Shaping a minibinder against a SnoaL-like protein

A tyrosine on a loop lies amid the site that this 93-residue helical minibinder covers on its target, a SnoaL-like domain-containing protein from Persephonella. All structures and binding outcomes here are predictions, with no affinity measurements behind them.

Target: MEDYYSFVKEWIISWNTREIEKIISHYSDEVEISSPMIKKVGFSENGLLKGKENVKNYWKSALKRFPDLYFELIDYTVGENCVTVFYISVADLLAMETLWFDSEGKIKKVNVCYRPI

Starting binder: SIEELLEEIRKELEGRGISENLIGMILKIVKRLKKRGAKDSQIEEFLEEFLEEVEENDDLGEVELREKAKEAADEVREKYKGEFNEREILLNQ

Predicted starting complex, target first:
């Protein structure tokens, strides 16, 4: 991935416009997401979801739960085949979310950390 | 009070026929600007920029309106970034 900034901006936009098909199009079929929010809202016991279908269902639920969703990009940092997005998320949570990419530029793994703002 | 300001904005946006979900997003933007220390005039500038897009582009759908709200918020944050207290967002609970 050469243009992480463009990817992050498009990713943020897809959420702010609530376009579920655009959101999920960033992700691989075998994506794995780890998040304390997944556990908190009961989508899994360990905060892990695997597979594009399960992740899509979780995000449909998130969009419904947060009709006033507004992600505010603060910054991003780049690692080995990954990016960490620093943004204000739902429920006034500050998020640091790491997205690891596969060879096709799709997100294959996610970890997100939160605190209140 | 912030609650009175948000209620006034909500009523204005409802009177313009703006959807409940988009109103929620706009109020979220306003709350974050106030947390940074934005003056009422700077909040009004954000709203005027957004509402100008609504009036000039009566065929914009919900997706495009959300993009315009974000763009207006980004413009105000950039224009006044030296006046805002980002620590209220980044360091406070």
């Amino acid at each position: 991935m050469e243009d992480y900034y463009s990817f992050v901006k498009e990713w943020i936009i897809s959420w702010n416009t609530r376009e579920i098909e655009k959101i999920i199009s960033h992700y691989s079929d075998e994506v794995e997401i780890s998040s304390p929010m997944i556990k908190k809202v009961g989508f899994s016991e360990n905060g892990l979801l695997k597979g594009k279908e399960n992740v899509k269902n979780y995000w449909k639920s998130a969009l419904k739960r947060f009709p006033d969703l507004y992600f505010e990009l603060i910054d991003y940092t780049v690692g080995e085949n990954c990016v960490t997005v620093f943004y204000i998320s739902v429920a006034d949570l500050l998020a640091m979310e790491t997205l690891w990419f596969d060879s096709e530029g799709k997100i294959k793994k996610v970890n997100v950390c939160y605190r209140p703002i | 009070s912030i609650e009175e300001l948000l209620e006034e904005i909500r009523k204005e946006l409802e009177g313009r026929g703006i959807s409940e979900n988009l109103i929620g997003m706009i109020l979220k933007i306003v709350k974050r600007l106030k947390k940074r220390g934005a003056k009422d005039s700077q909040i009004e500038e954000f709203l005027e920029e957004f509402l100008e897009e609504v009036e000039e582009n009566d065929d914009l759908g919900e997706v495009e309106l959300r993009e315009k709200a974000k763009e207006a918020a980004d413009e105000v944050r950039e224009k006044y970034k030296g006046e805002f207290n980002e620590r209220e967002i980044l360091l406070n609970q």

Each step modifies the running best, initially the starting binder. Substituted residues are always the binder's, and the partners they touch are the target's.

1. V63, on helix 4, packs against target T17 and E19. True or false: V63Q is predicted to bind less tightly than the running best. True, by a wide margin. No reliable pose emerges, perhaps because glutamine is too long for this spot.

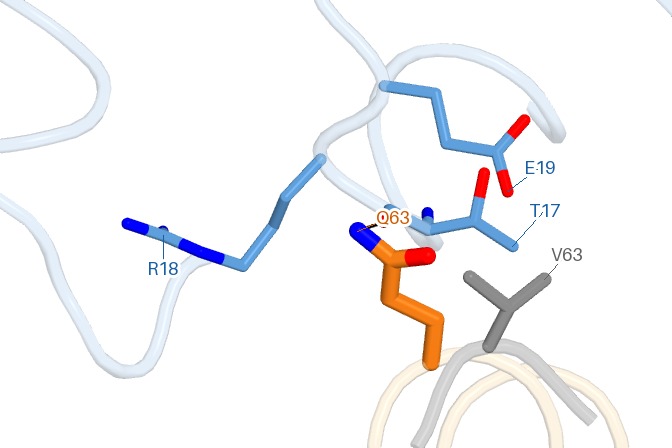
V63Q beside target T17, R18 and E19, with the old side chain gray, the new one orange and target residues blue. Throughout, dashed lines are the polar contacts of just the one model drawn; only those that persist from model to model count as bonds in the text.

2. R32, on helix 2, hydrogen-bonds to the backbone of target Y70 and S89, packs on Y70 and I88, and pairs with E72. A73 grazes Y70, and I89 rests on I88. Do R32H, A73E and I89L together weaken or strengthen predicted binding? They weaken it greatly, leaving no dependable pose. Histidine may lack arginine's reach, and the new glutamate may repel target E72.

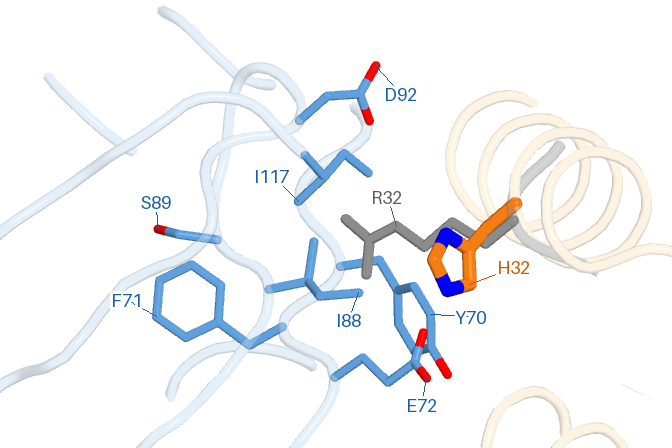
R32H, laid onto the earlier pose, near target Y70, E72, I88 and S89.

3. N21, on helix 2, packs against target P67. Comment on whether N21S favours or disfavours binding. It favours predicted binding and becomes the running best. Serine keeps the contact, and binder M25 gains one with N16; the smaller residue may let the helix settle closer.

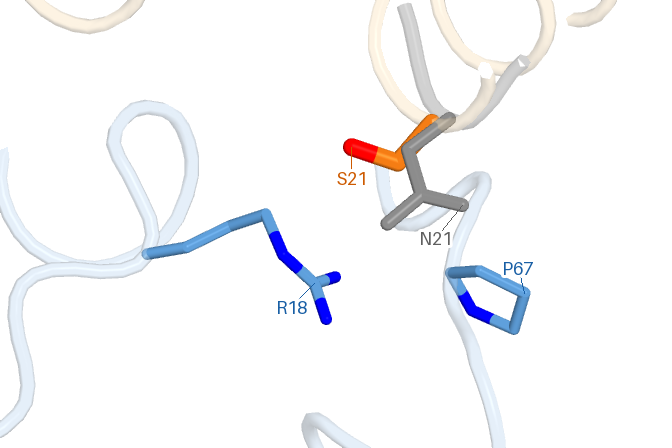
N21S beside target R18 and P67.

4. K28 pairs with target D68 and packs on Y70, A73 grazes Y70, and E88 has no steady partner. May I ask whether K28N, A73H and E88A are bad news for binding? No, the prediction is very good news, and all three stay. N28 hydrogen-bonds to D68's side chain and backbone, while H73 hydrogen-bonds to Y70 and packs on Y70 and E72. These bonds plausibly help, though no substitution is tested alone.

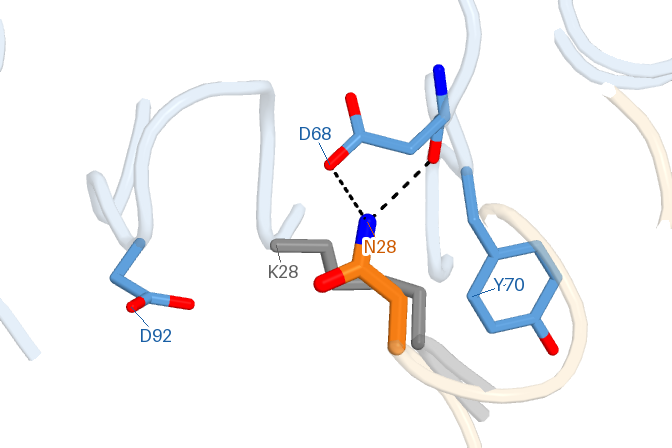
K28N near target D68, Y70 and D92.

5. On helix 4, R66 packs on target T17 and R18, E67 touches T17, and R77 pairs with E72. True or false: the R66K, E67Y, R77S variant is expected to bind less tightly. True, far less, with no convincing pose. Serine cannot keep the salt bridge, and lysine may pack less well than arginine's flat tip.

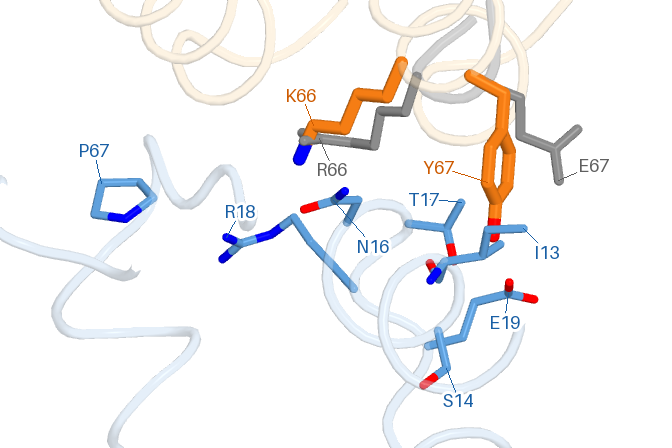
E67Y and R66K, laid onto the earlier pose, near target N16, T17, R18 and E19.

6. K68, on helix 4, has no steady partner. Does K68M weaken or strengthen modelled binding? It weakens it. Methionine finds no partner either, but binder S21 and N28 each lose a hydrogen bond, while K31 and R66 gain contacts. Nothing local explains the change.

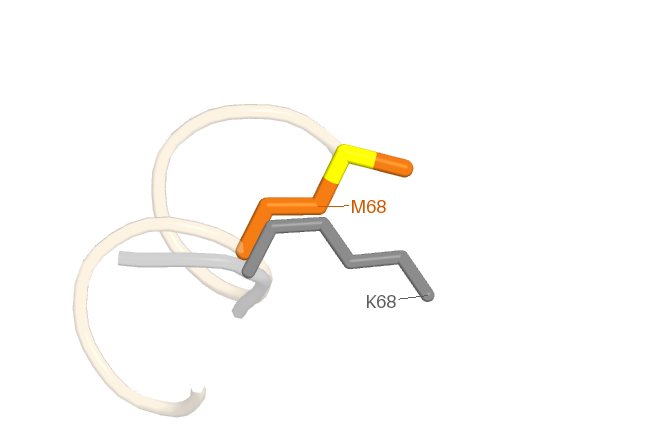
K68M, with no target residue close enough to draw.

7. I29, on helix 2, packs against target Y70, while R36 and R77 both pair with E72. Comment on whether I29E, R36L and R77K favour or disfavour binding. They strongly disfavour it in the prediction, and no pose is trustworthy. Putting a charge against the tyrosine ring and removing a salt bridge could both be costly.

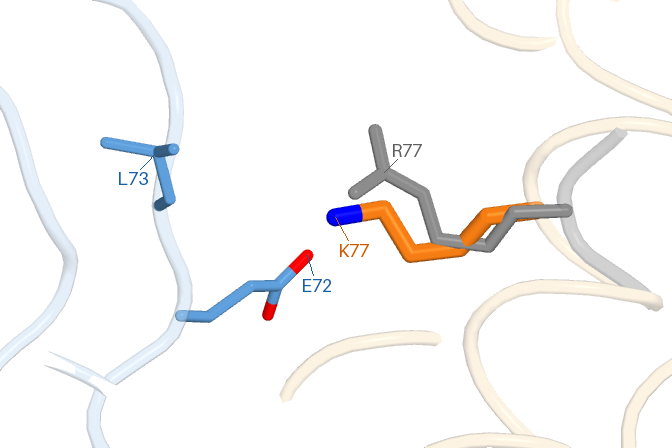
R77K, laid onto the earlier pose, near target E72 and L73.

8. R66 packs on target T17 and R18, despite sharing R18's charge. Is R66N bad news for binding? Yes, the prediction is much worse, with no credible pose. This lone substitution suggests that arginine's long packing surface outweighs the repulsion.

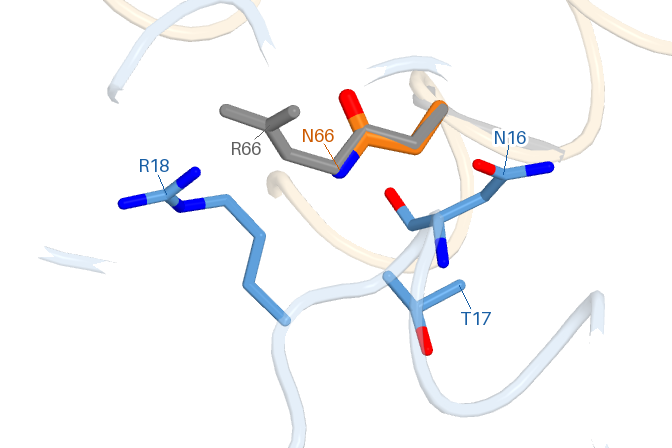
R66N, laid onto the earlier pose, near target N16, T17 and R18.

9. E67 touches target T17, K70 packs on target Y70, and R77 pairs with E72. True or false: the E67R, K70I, R77K variant is predicted to bind less tightly. False; it binds more tightly in the model and becomes the running best. K77 keeps the salt bridge, and I70 packs on N16, perhaps offsetting R67's approach to the like-charged K22. R77K alone therefore probably does not explain step 7.

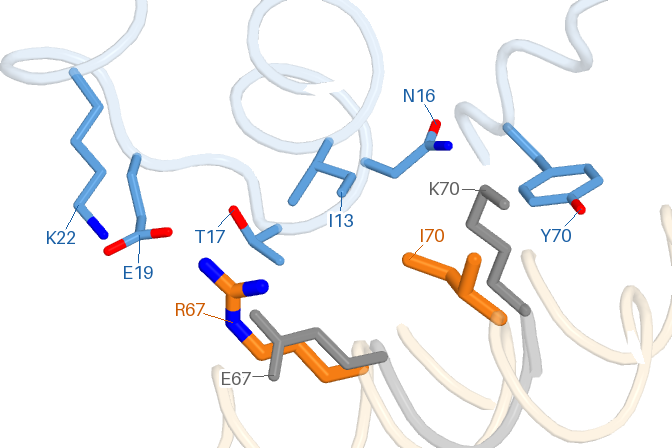
E67R and K70I near target N16, T17, K22 and Y70.

10. K35 packs on target I117, E44 has no steady partner, and D74 grazes K9. Do K35I, E44D and D74E weaken or strengthen predicted binding? They strengthen it and are carried forward. I35 only brushes I117, E74 brushes Y70, and D44 remains unpartnered, so the contacts do not account for the gain.

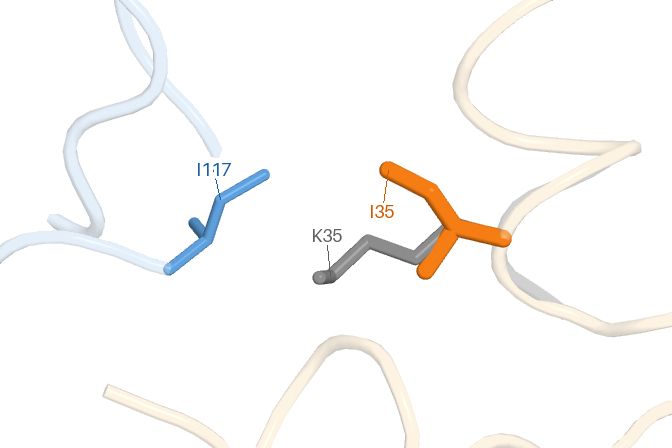
K35I beside target I117.

11. M25 packs on target Y70, R32 bonds to the Y70 and S89 backbone, and both R32 and R36 pair with E72. Comment on whether M25F, R32Y and R36M favour or disfavour binding. They do neither in the prediction, so the running best stands. F25 packs on N16 and Y70, while Y32 packs on Y70 and I88 and hydrogen-bonds to D92. These contacts may compensate for the lost bonds, as M36 scarcely reaches E72.

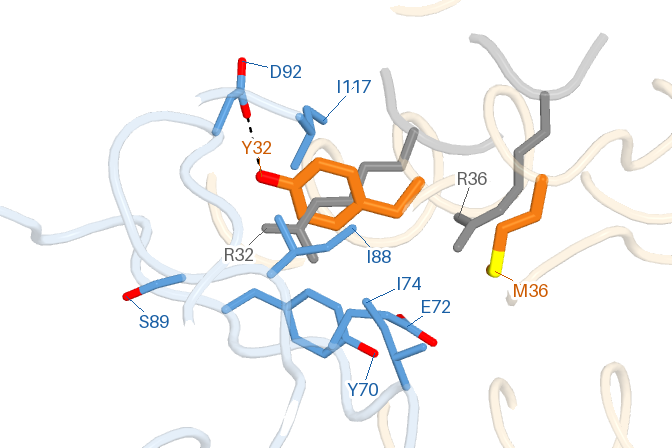
R32Y and R36M near target Y70, E72, I88 and D92.

12. R32 holds the target's backbone and E72. L90, on helix 5, packs on I74 and makes a backbone hydrogen bond with R115, which N92 grazes. Might R32E, L90V and N92V be bad news for binding? Yes, predicted binding falls. E32 places a like charge beside E72, V90 keeps I74 but loses the R115 bond, and V92 has no steady partner. The charge reversal is a likely contributor.

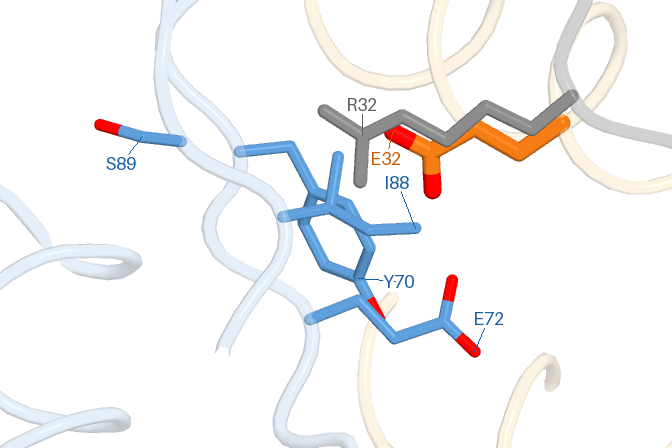
R32E near target Y70, E72, I88 and S89.

13. I29 packs on target Y70, K31 grazes D92, and R66 lies against T17 and R18. True or false: the I29Y, K31L, R66E variant is expected to bind less tightly. True, far less. Y29 still meets Y70, but L31 is unpartnered, E66 hardly reaches R18, and the pose shifts, pulling binder S21 and M25 from their partners. Opposite charge at 66 apparently cannot rescue the lost packing.

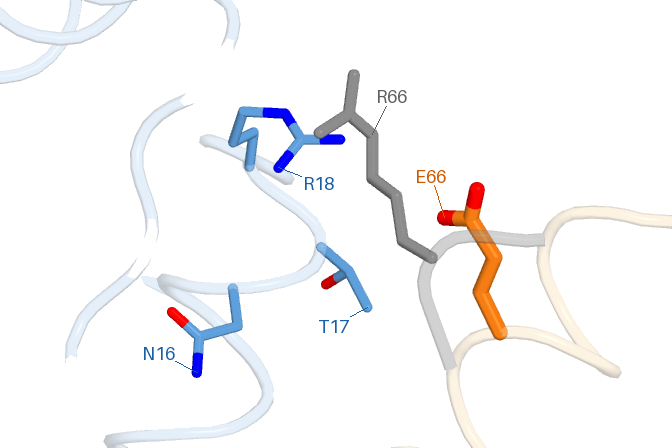
R66E near target N16, T17 and R18.

14. G15 has no steady partner, V63 packs on target T17 and E19, and I70 packs on N16. Do G15P, V63S and I70A weaken or strengthen modelled binding? Neither; it holds steady, and the running best is unchanged. S63 hydrogen-bonds to E19, perhaps offsetting A70's reduced packing. Taken with step 1, this suggests that size matters more than polarity at 63.

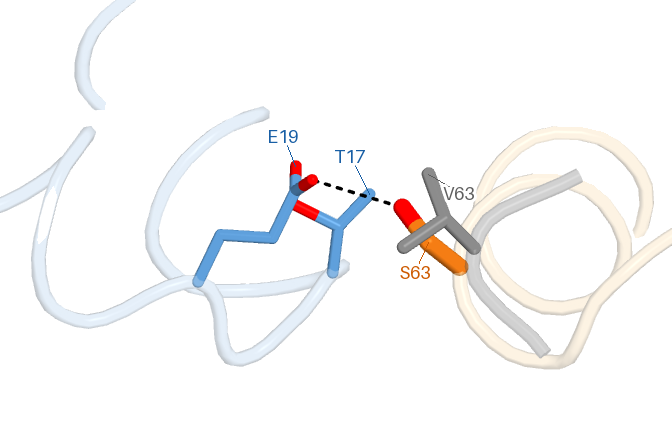
V63S beside target T17 and E19.

15. I29 packs on target Y70, K31 grazes D92, and K77 pairs with E72. Comment on whether I29F, K31L and K77R favour or disfavour binding. They sharply disfavour predicted binding. F29 and R77 keep their partners, but L31 has none, and binder R32 loses both backbone bonds. The bulky ring may displace that neighbouring arginine.

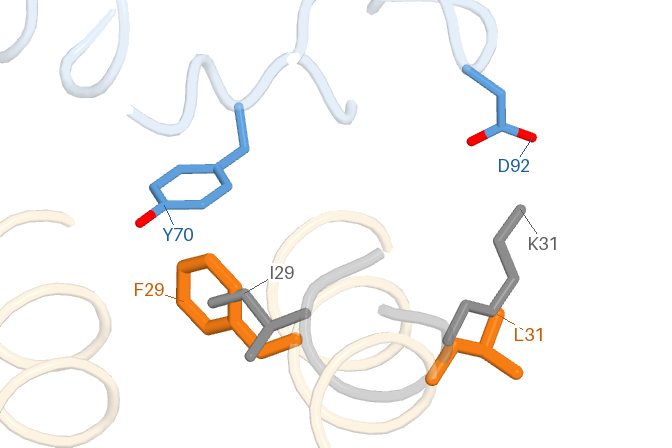
I29F and K31L near target Y70 and D92.

16. N28 hydrogen-bonds to target D68, R32 to the Y70 and S89 backbone, and H73 to Y70. May I ask whether N28A, R32L and H73F are bad news for binding? Yes, it is predicted to weaken. L32 and F73 still pack on Y70, while A28 only brushes D68 and Y70. Nonpolar contact seemingly cannot replace the hydrogen bonds and the E72 salt bridge.

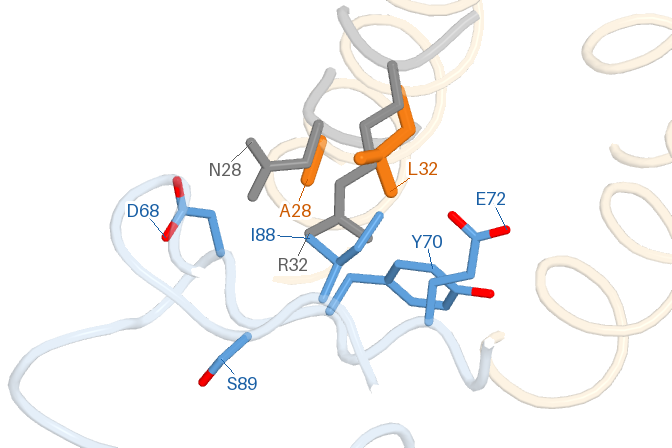
R32L and N28A near target D68, Y70, E72 and I88.

17. S21 now both packs on target P67 and hydrogen-bonds to its backbone, I29 packs on Y70, and L91 grazes R115. True or false: the S21L, I29Y, L91E variant is predicted to bind less tightly. True, much less. L21 packs on R18 and P67 without the bond, while Y29 and E91 keep their partners. Crowding at 21 or 29 is a plausible cause.

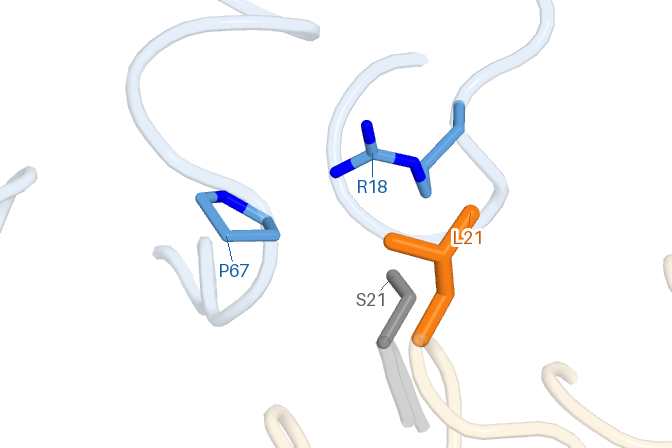
S21L beside target R18 and P67.

The best design comes from step 10 and is predicted to bind far better than the start. It carries N21S, K28N, K35I, E44D, E67R, K70I, A73H, D74E, R77K and E88A.

Final binder: SIEELLEEIRKELEGRGISESLIGMILNIVKRLKIRGAKDSQIDEFLEEFLEEVEENDDLGEVELRRKAIEAHEEVKEKYKGEFNERAILLNQ

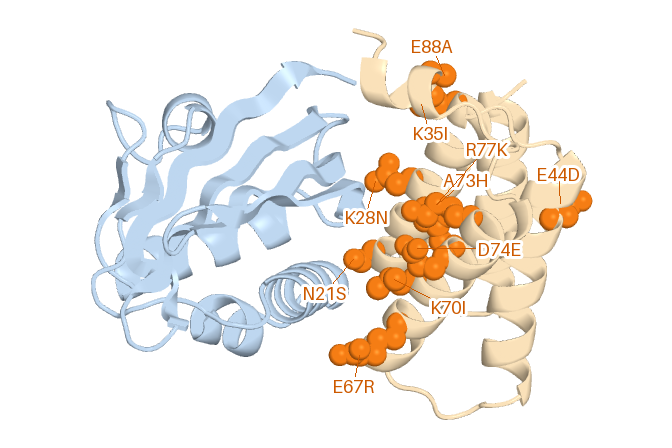
The final complex, with the target pale blue, the binder pale orange and side chains that differ from the start as orange spheres.

The predictions favour surrounding target Y70 with binder M25, I29 and the hydrogen-bonding H73, flanked by a small serine at 21 for P67 and an asparagine at 28 for D68. Target E72 suits positive partners at 32, 36 and 77. R32 also bonds to the target's backbone, and only tyrosine, with accompanying substitutions, matches it. Near target T17 and R18, the models prefer arginine at 66 and a compact residue at 63, while binder I89 and L90 supply nonpolar packing on target I88 and I74.

The predictions argue against acids near target E72, replacing R66, lengthening 63, and exchanging hydrogen bonds for nonpolar contact alone. Every variant with a ring or charge at 29 also fares far worse, though always alongside other substitutions.